A methionine on one of the target's strands lay at the centre of the site, offering a hydrophobic patch with cysteines, asparagines and acidic side chains around it. The target was a putative auto-transporter adhesin head GIN domain-containing protein from Cytophagales, possibly one domain of it, and the binder was a 73-residue minibinder. Nothing was measured in the laboratory: structures and outcomes alike were computed.

Target sequence: MPFAILALSGCSLDDITGNGPIINESRVVDDFHSIRLQIEADVYLLQDDEQTLRVETHENLLSIVDTYVSNGELIIKSNHNIKRARRLKVYISAPDFQNITLTGSGDIESENCLDLDNLNLKITGSGKINLCGMVDSLTASISGSGDINSYGLNAKDVDASLSGSGNIKVTAEESLTIKISGSGDVYYKGDPQINSKISGSGRVIRTY

Starting binder sequence: SNSPEMEYNLAMRLMPDIAKLTGMKDSREIQREARKLYKKLMKIMKENGEDDNASEEELMERLRKLLEEYVKQ

Structure prediction before any mutation:
């Protein structure tokens, strides 16, 4: 690999705009129980016994949207900067979801209501996660300005951590532990035992 | 129609029926059972090729019948 070529490509050779017809492509990957989204895409999760993966986007983006499994984690990424896409959707079905990690500005939502034991939600950046269902233990964390909306996700125990200016919305039945560093807010429904630590101007707000 | 909102709404409406017929006391367990029954009905309807046109009341009636069958077993 000639080093000079990499140094000289400071231009955005990676910048791609979605063009051409919208194509649906089914993909087969190894079994996974967790998801890492690293691009600006709309991801739709369905809990089902059968695992499936389908990418719906412009023809020229299909080959650059990479989906693969590493250590039980489905990674959705691109080696190119996608400047603009009118349609970039990823449909995922699987029996279980343990970790959902969003890096950047994509969106993840559930198509049906989930029934899970332990779920970890993590946003680094400005993306959004919106889930429905029931979970025994929920860990929700944001580093940045993203949003987690899990009002529709009924949890027994919740651990919510917010670093930055985003928002976390949860429903907790028994316990809610909150850490806020910055100006973001945690909203909650339910009547849990609450333990919070706030560093900054963020707030903990009960919603009925 | 099959949606997260419909699942929640019908599950909440079914909870008193489940509590009465099963004797269950824990509201969280009752809700989980209600949602399981909803998902079971949706699967049955899909396997039968039924259109997703059913009203909330039609689905609720079918859920109550399904609950009665479940309890008899």

In the starting design, the binder's second helix covered that methionine, Met134, with Arg28, Gln31 and Arg35. Binder Arg28 also formed salt bridges with target Asp136 and Glu173, and binder Arg32 with Asp115 and Asp136. From the first helix, Pro4 and Glu7 rested against the target's Cys113, with Pro4 also reaching Cys132. All mutations were in the binder, and each candidate was made from the best design so far and compared with it.

With the mutation of glutamine 31 to methionine, affinity for the target was predicted to fall sharply. The glutamine had lain against target Met134, so a hydrophobic replacement might have seemed a natural partner. The candidate could not be placed reliably on the target, however, which left no new contacts to explain the loss. The starting design was retained.

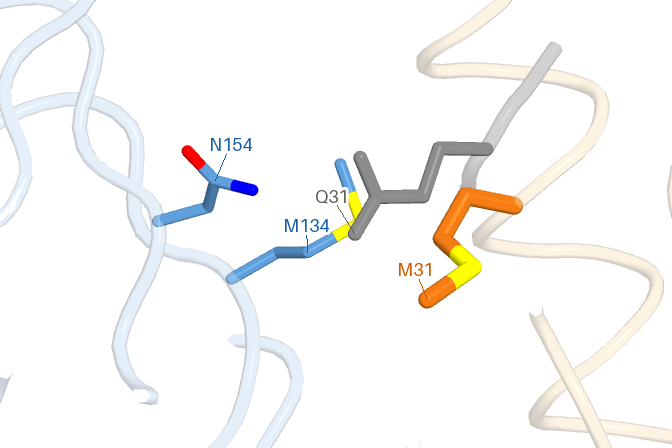
Glutamine 31 to methionine near target Met134 and Asn154, with the old side chain in gray, the new one in orange and the target's residues in blue. Here and below, any dashes link polar atoms that lie close in one sampled model; a bond that most other predictions lack is treated as absent in the text.

The prediction for tyrosine 8 to asparagine, arginine 35 to isoleucine and methionine 42 to glutamine, made together, was that they strengthened binding. Asn8 met target Cys132, where the tyrosine had made no lasting contact. Ile35 kept the arginine's contact with Met134 and added Gly133, while Gln42 only grazed Asn112. Elsewhere, binder Glu7 gained contacts with Asn112 and the Cys113 backbone, Lys39 reached Gln47, and Arg28 lost its hydrogen bond to the Asn154 backbone. A compact hydrophobic side chain plausibly suited the surface at Gly133 and Met134, but no single mutation could be credited. All three were carried forward.

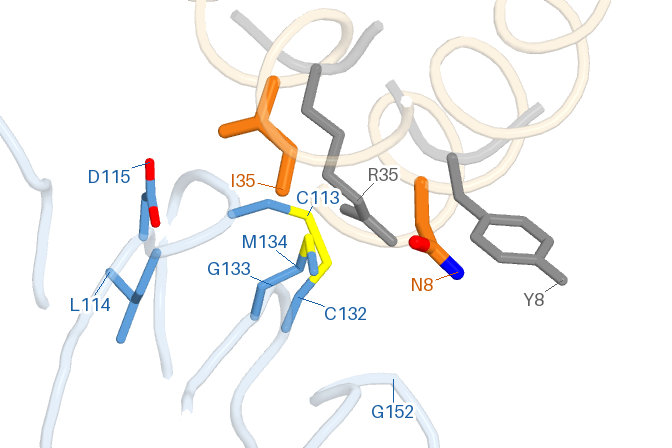
Arginine 35 to isoleucine and tyrosine 8 to asparagine, with target Cys113, Cys132, Gly133 and Met134.

The interaction made by the candidate combining asparagine 8 to serine, arginine 28 to leucine and lysine 43 to serine was computed to be far weaker than that of the best design so far. No dependable binding arrangement emerged. Arg28 had lain along target Met134 and Lys156, hydrogen-bonded to the Val135 backbone and paired with Asp136 and Glu173, and leucine could offer none of the polar interactions. That was a likely cause, although Asn8's contact with Cys132 and Lys43's salt bridge with target Asp49 were also at stake. The mutations were dropped.

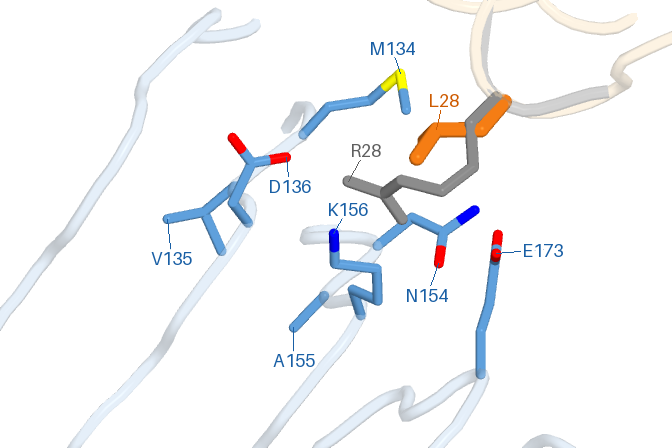
Arginine 28 to leucine, laid onto the earlier design's pose, with target Met134, Val135, Asp136, Lys156 and Glu173.

When glutamine 31 was changed to tyrosine, predicted affinity decreased steeply. In this background the glutamine touched target Met134 and hydrogen-bonded to Asn154. The tyrosine lay against Gly133 and Met134 without that bond, and the binder shifted. Its Asn8 gained contacts with Cys113 and Gly152, but Pro4 left Cys132 and Glu7 lost its hold on Asn112 and the Cys113 backbone. The ring was probably too bulky for the original fit, and the glutamine stayed.

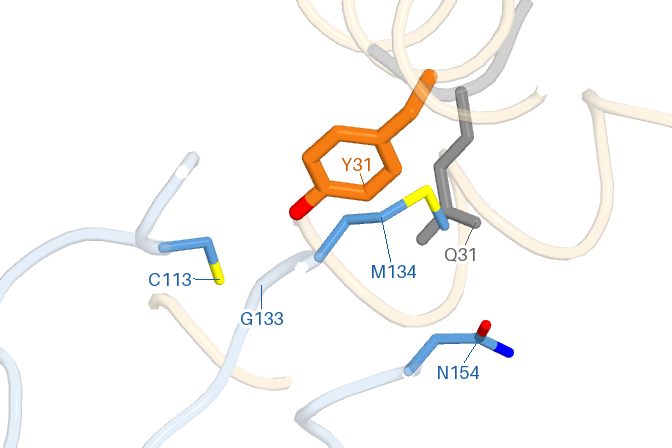
Glutamine 31 to tyrosine, with target Gly133, Met134 and Asn154.

The mutation of alanine 11 to lysine was expected to strengthen binding. The alanine had made no consistent contact, whereas the lysine reached from the first helix to hydrogen-bond with the backbone of target Gly133 and Gly152. Backbone carbonyls are good acceptors for a lysine's amino group, which probably accounted for the gain. The start of the helix also resettled: Pro4 moved from target Glu111 and Cys132 to Glu109 and Asn130, Glu5 gained a hydrogen bond to Asn130, and Glu7 lost its bond to the Cys113 backbone. This candidate became the best design so far.

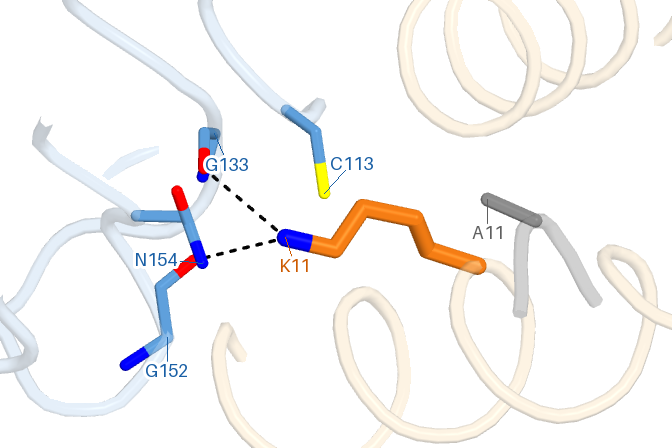
Alanine 11 to lysine, with target Gly133 and Gly152.

The glutamine 31 to methionine candidate, now built on the Lys11 design, lost a great deal of predicted strength against the best design so far. The methionine lay against target Met134 and Asn154 just as the glutamine had, so the contacts did not explain the difference. One possibility was that the space beside Asn154 favored a polar tip. The mutation was not kept.

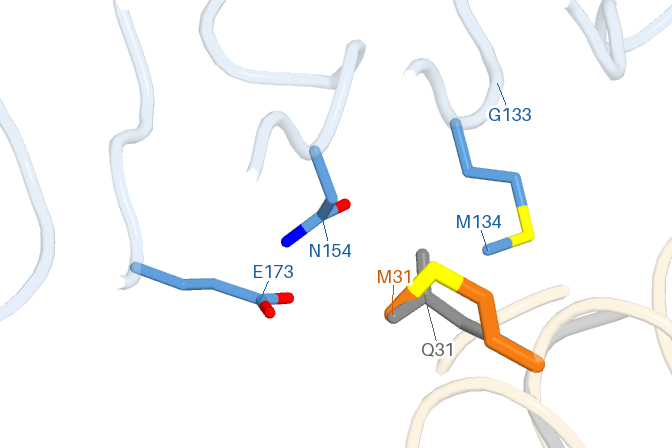
Glutamine 31 to methionine, with target Met134 and Asn154.

With glutamine 31 changed to glutamate, affinity was predicted to stay about the same. The glutamate remained on target Met134 and hydrogen-bonded to Asn154, while binder Arg28 lost its own bond to that residue. The new negative charge also sat close to target Glu173, which may have offset any benefit. The result suggested that a polar side chain of glutamine's size and shape fitted here, but Gln31 was retained.

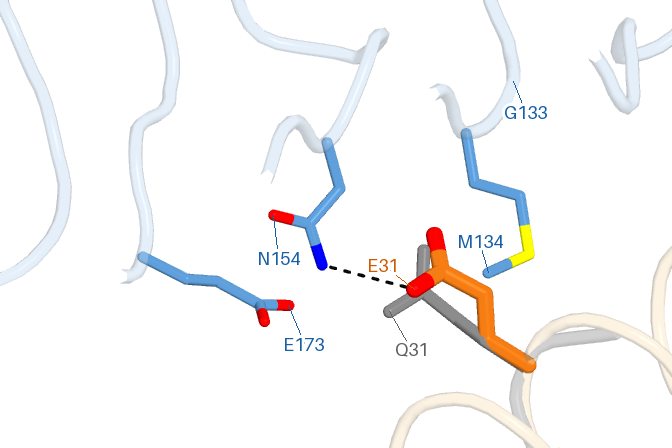
Glutamine 31 to glutamate, with target Met134, Asn154 and Glu173.

Together, glutamate 5 to glutamine, asparagine 8 to isoleucine and arginine 32 to glutamate were predicted to weaken binding severely. The candidate had no trustworthy position on the target. Beforehand, Glu5 had hydrogen-bonded to target Asn130, Asn8 had rested on Gly152, and Arg32 had touched Met134 and formed a salt bridge with Asp115. Reversing the charge opposite Asp115 would turn attraction into repulsion, making it a reasonable suspect, but that mutation was not tested alone. None of the three was carried forward.

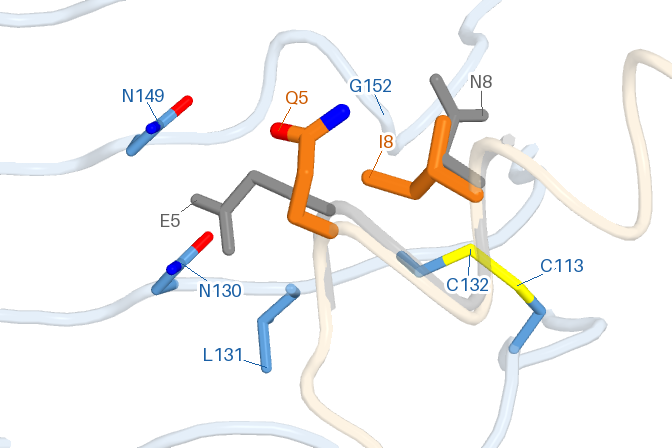
Asparagine 8 to isoleucine and glutamate 5 to glutamine, laid onto the earlier design's pose, with target Asn130, Cys132, Asn149 and Gly152.

The interaction made by the glutamate 7 to leucine candidate gained predicted strength over the best design so far. The glutamate had lain against target Glu111, Asn112 and Cys132, with hydrogen bonds to Ser110 and the Asn112 backbone. Leucine gave up those bonds but kept the packing, while binder Pro4 gained a contact with Leu131 and Lys39 bonded to the Cys113 backbone. A neutral, hydrophobic side chain probably sat more comfortably against the cysteine and beside the negative charge of Glu111. Leu7 was carried forward.

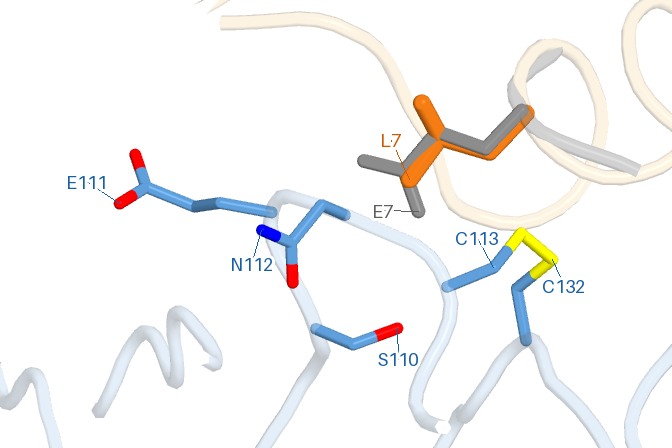
Glutamate 7 to leucine, with target Ser110, Glu111, Asn112 and Cys132.

On shortening glutamate 5 to aspartate, predicted affinity hardly moved. The hydrogen bond to target Asn130 disappeared, and the aspartate merely brushed Asn130 and Asn149. The bond therefore appeared to contribute little, as is common for polar contacts near solvent. The design kept Glu5.

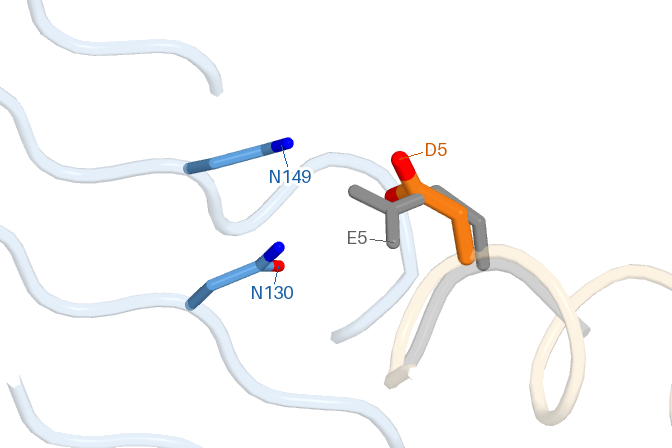
Glutamate 5 to aspartate, with target Asn130 and Asn149.

Changing isoleucine 35 to leucine was expected to weaken binding. The isoleucine had fitted against target Cys113, Gly133 and Met134. The leucine kept Cys113 and Met134 but exchanged Gly133 for the charged Asp115. Since the two side chains are isomers, shape was the likely reason: isoleucine branches closer to the backbone and may have better filled the space over the glycine. Ile35 was retained.

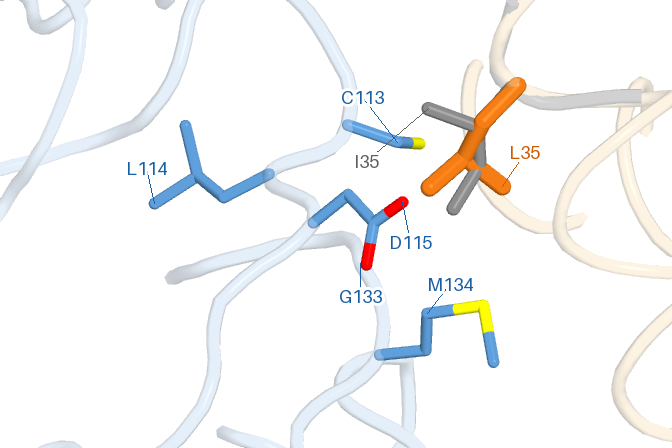
Isoleucine 35 to leucine, with target Cys113, Asp115, Gly133 and Met134.

The proline 4 to valine candidate roughly matched the computed strength of the best design so far. Valine preserved the proline's contacts with target Glu109, Asn130 and Leu131 and added Cys132. Binder Lys11 gained a contact with Cys113, and Glu5 lost its bond to Asn130. Another small nonpolar residue thus seemed to serve equally well, and Pro4 stayed.

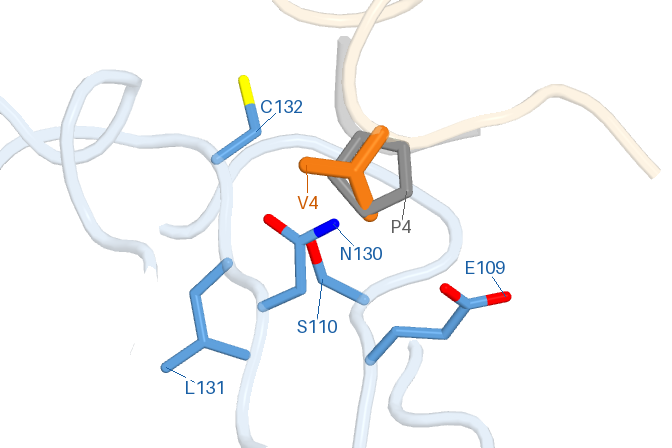
Proline 4 to valine, with target Glu109, Asn130, Leu131 and Cys132.

With tyrosine 38 changed to methionine, affinity was predicted to hold about level. The tyrosine had rested on target Asn112, whereas the methionine only skimmed Cys113, and binder Lys39 lost its hydrogen bond to the Cys113 backbone. Neither lost contact appeared essential. The mutation was not adopted.

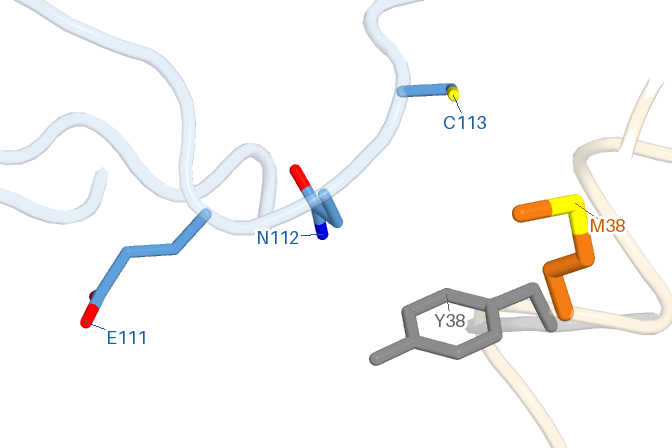
Tyrosine 38 to methionine, with target Asn112 and Cys113.

The prediction for glutamine 42 to serine was that it left binding essentially unchanged. By this stage the glutamine was hydrogen-bonded to target Asn112 and the Glu111 backbone, and the shorter serine made no stable contact at all. Those bonds may have been worth little more than the bonds to water that they replaced. Gln42 remained in the design.

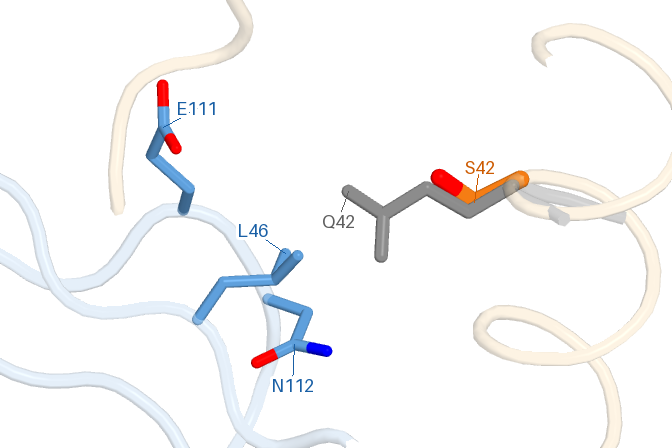
Glutamine 42 to serine, with target Glu111 and Asn112.

The interaction made by the proline 4 to arginine candidate lost predicted strength against the best design so far. The arginine still touched target Glu109 and Asn130 and formed a salt bridge with Glu109, but it lost the proline's contact with Leu131. As with valine, binder Lys11 reached Cys113 and Glu5 lost its bond to Asn130, so those changes were unlikely to be the cause. Compact packing against Leu131 seemed to be worth more than the new charge pair, and the proline was kept.

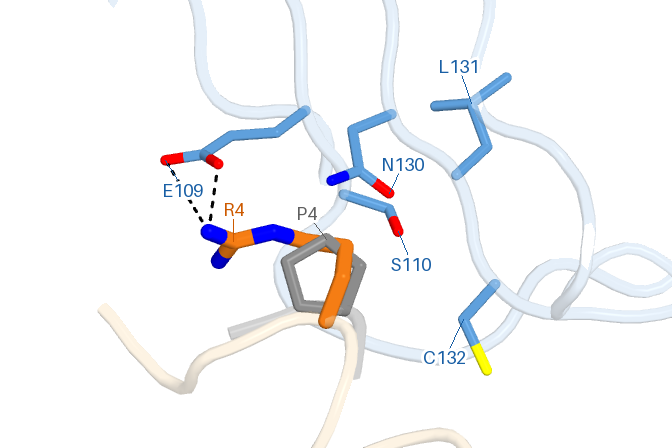
Proline 4 to arginine, with target Glu109, Asn130 and Leu131.

When glutamine 31 to tyrosine was tested on the design carrying Lys11 and Leu7, predicted affinity dropped sharply. The ring again lay on target Gly133 and Met134, abandoning Asn154, and the binder again shifted. Its Pro4 moved off Glu109, Asn130 and Leu131 onto Glu111, while Asn8 gained contacts with Cys113 and the Gly152 backbone. Extra bulk on the second helix apparently disturbed the seating of the first. The candidate was set aside.

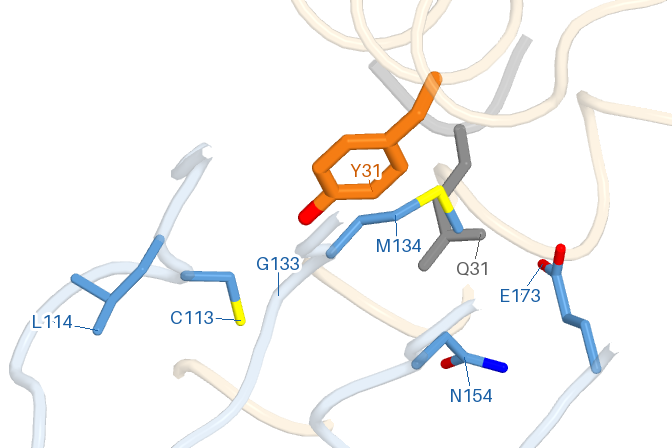
Glutamine 31 to tyrosine, with target Gly133, Met134 and Asn154.

The mutation of glutamine 31 to phenylalanine was expected to weaken binding greatly. No credible placement was found, so nothing could be said of what replaced the glutamine's contacts with target Met134 and Asn154. The result agreed with a position that accepted neither a large ring nor a nonpolar tip, and Gln31 was retained.

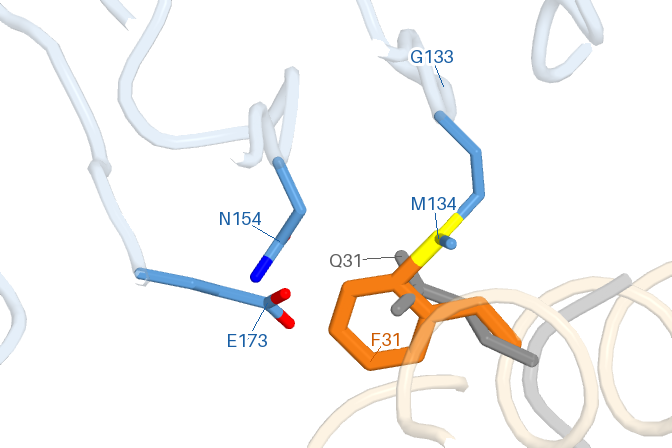
Glutamine 31 to phenylalanine, with target Met134 and Asn154.

The lysine 43 to arginine candidate kept about the predicted strength of the best design so far. Both side chains formed a salt bridge with target Asp48, suggesting that either positive residue could fill the role. The lysine was left in place.

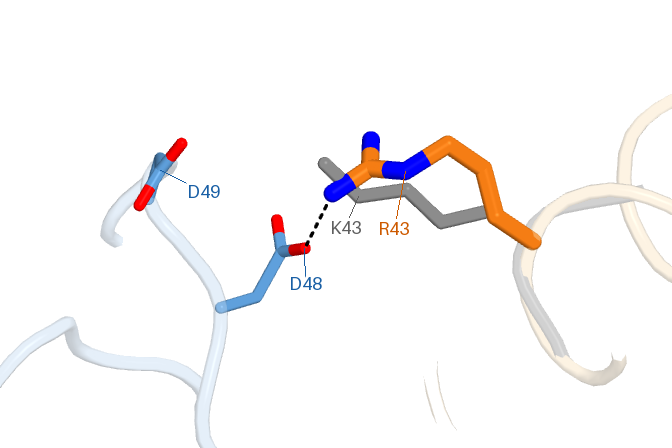
Lysine 43 to arginine, with target Asp48 and Asp49.

The best design overall was the one obtained with glutamate 7 to leucine, which also carried Asn8, Lys11, Ile35 and Gln42. Its interface was modelled with confidence, and it was predicted to bind far better than the starting design.

Final binder sequence: SNSPEMLNNLKMRLMPDIAKLTGMKDSREIQREAIKLYKKLQKIMKENGEDDNASEEELMERLRKLLEEYVKQ

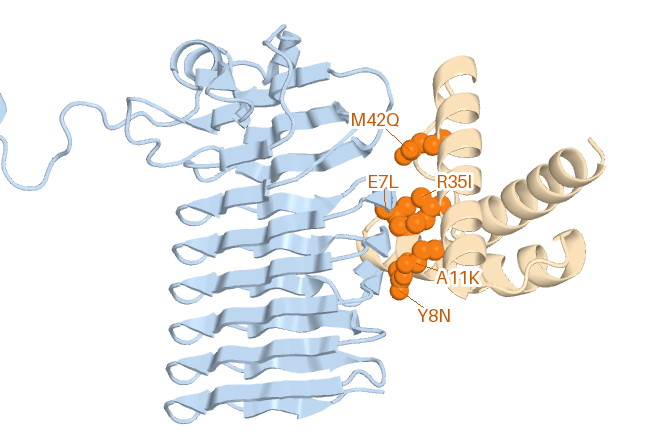
The whole final complex, with the target in pale blue, the binder in pale orange and the side chains that differ from the start as orange spheres.

The predictions favored a binder that covered target Met134 with closely fitted side chains from its second helix. Position 35 preferred isoleucine to leucine, while position 31 called for glutamine or glutamate beside target Asn154. Arginines at 28 and 32 faced the target's Asp136, Glu173 and Asp115 and appeared worth keeping, although they were only replaced alongside other mutations. On the first helix, the predictions favored a lysine at 11 to reach the target backbone at Gly133 and Gly152, a leucine at 7 against Cys132, and a small nonpolar residue at 4 against Leu131.

Binder positions 5, 38, 42 and 43 tolerated the substitutions tested singly, even where hydrogen bonds were lost. The choices to avoid, by these predictions, were methionine or an aromatic ring at 31, leucine at 35, arginine at 4 and, less certainly, any loss of positive charge opposite the acidic residues around target Met134.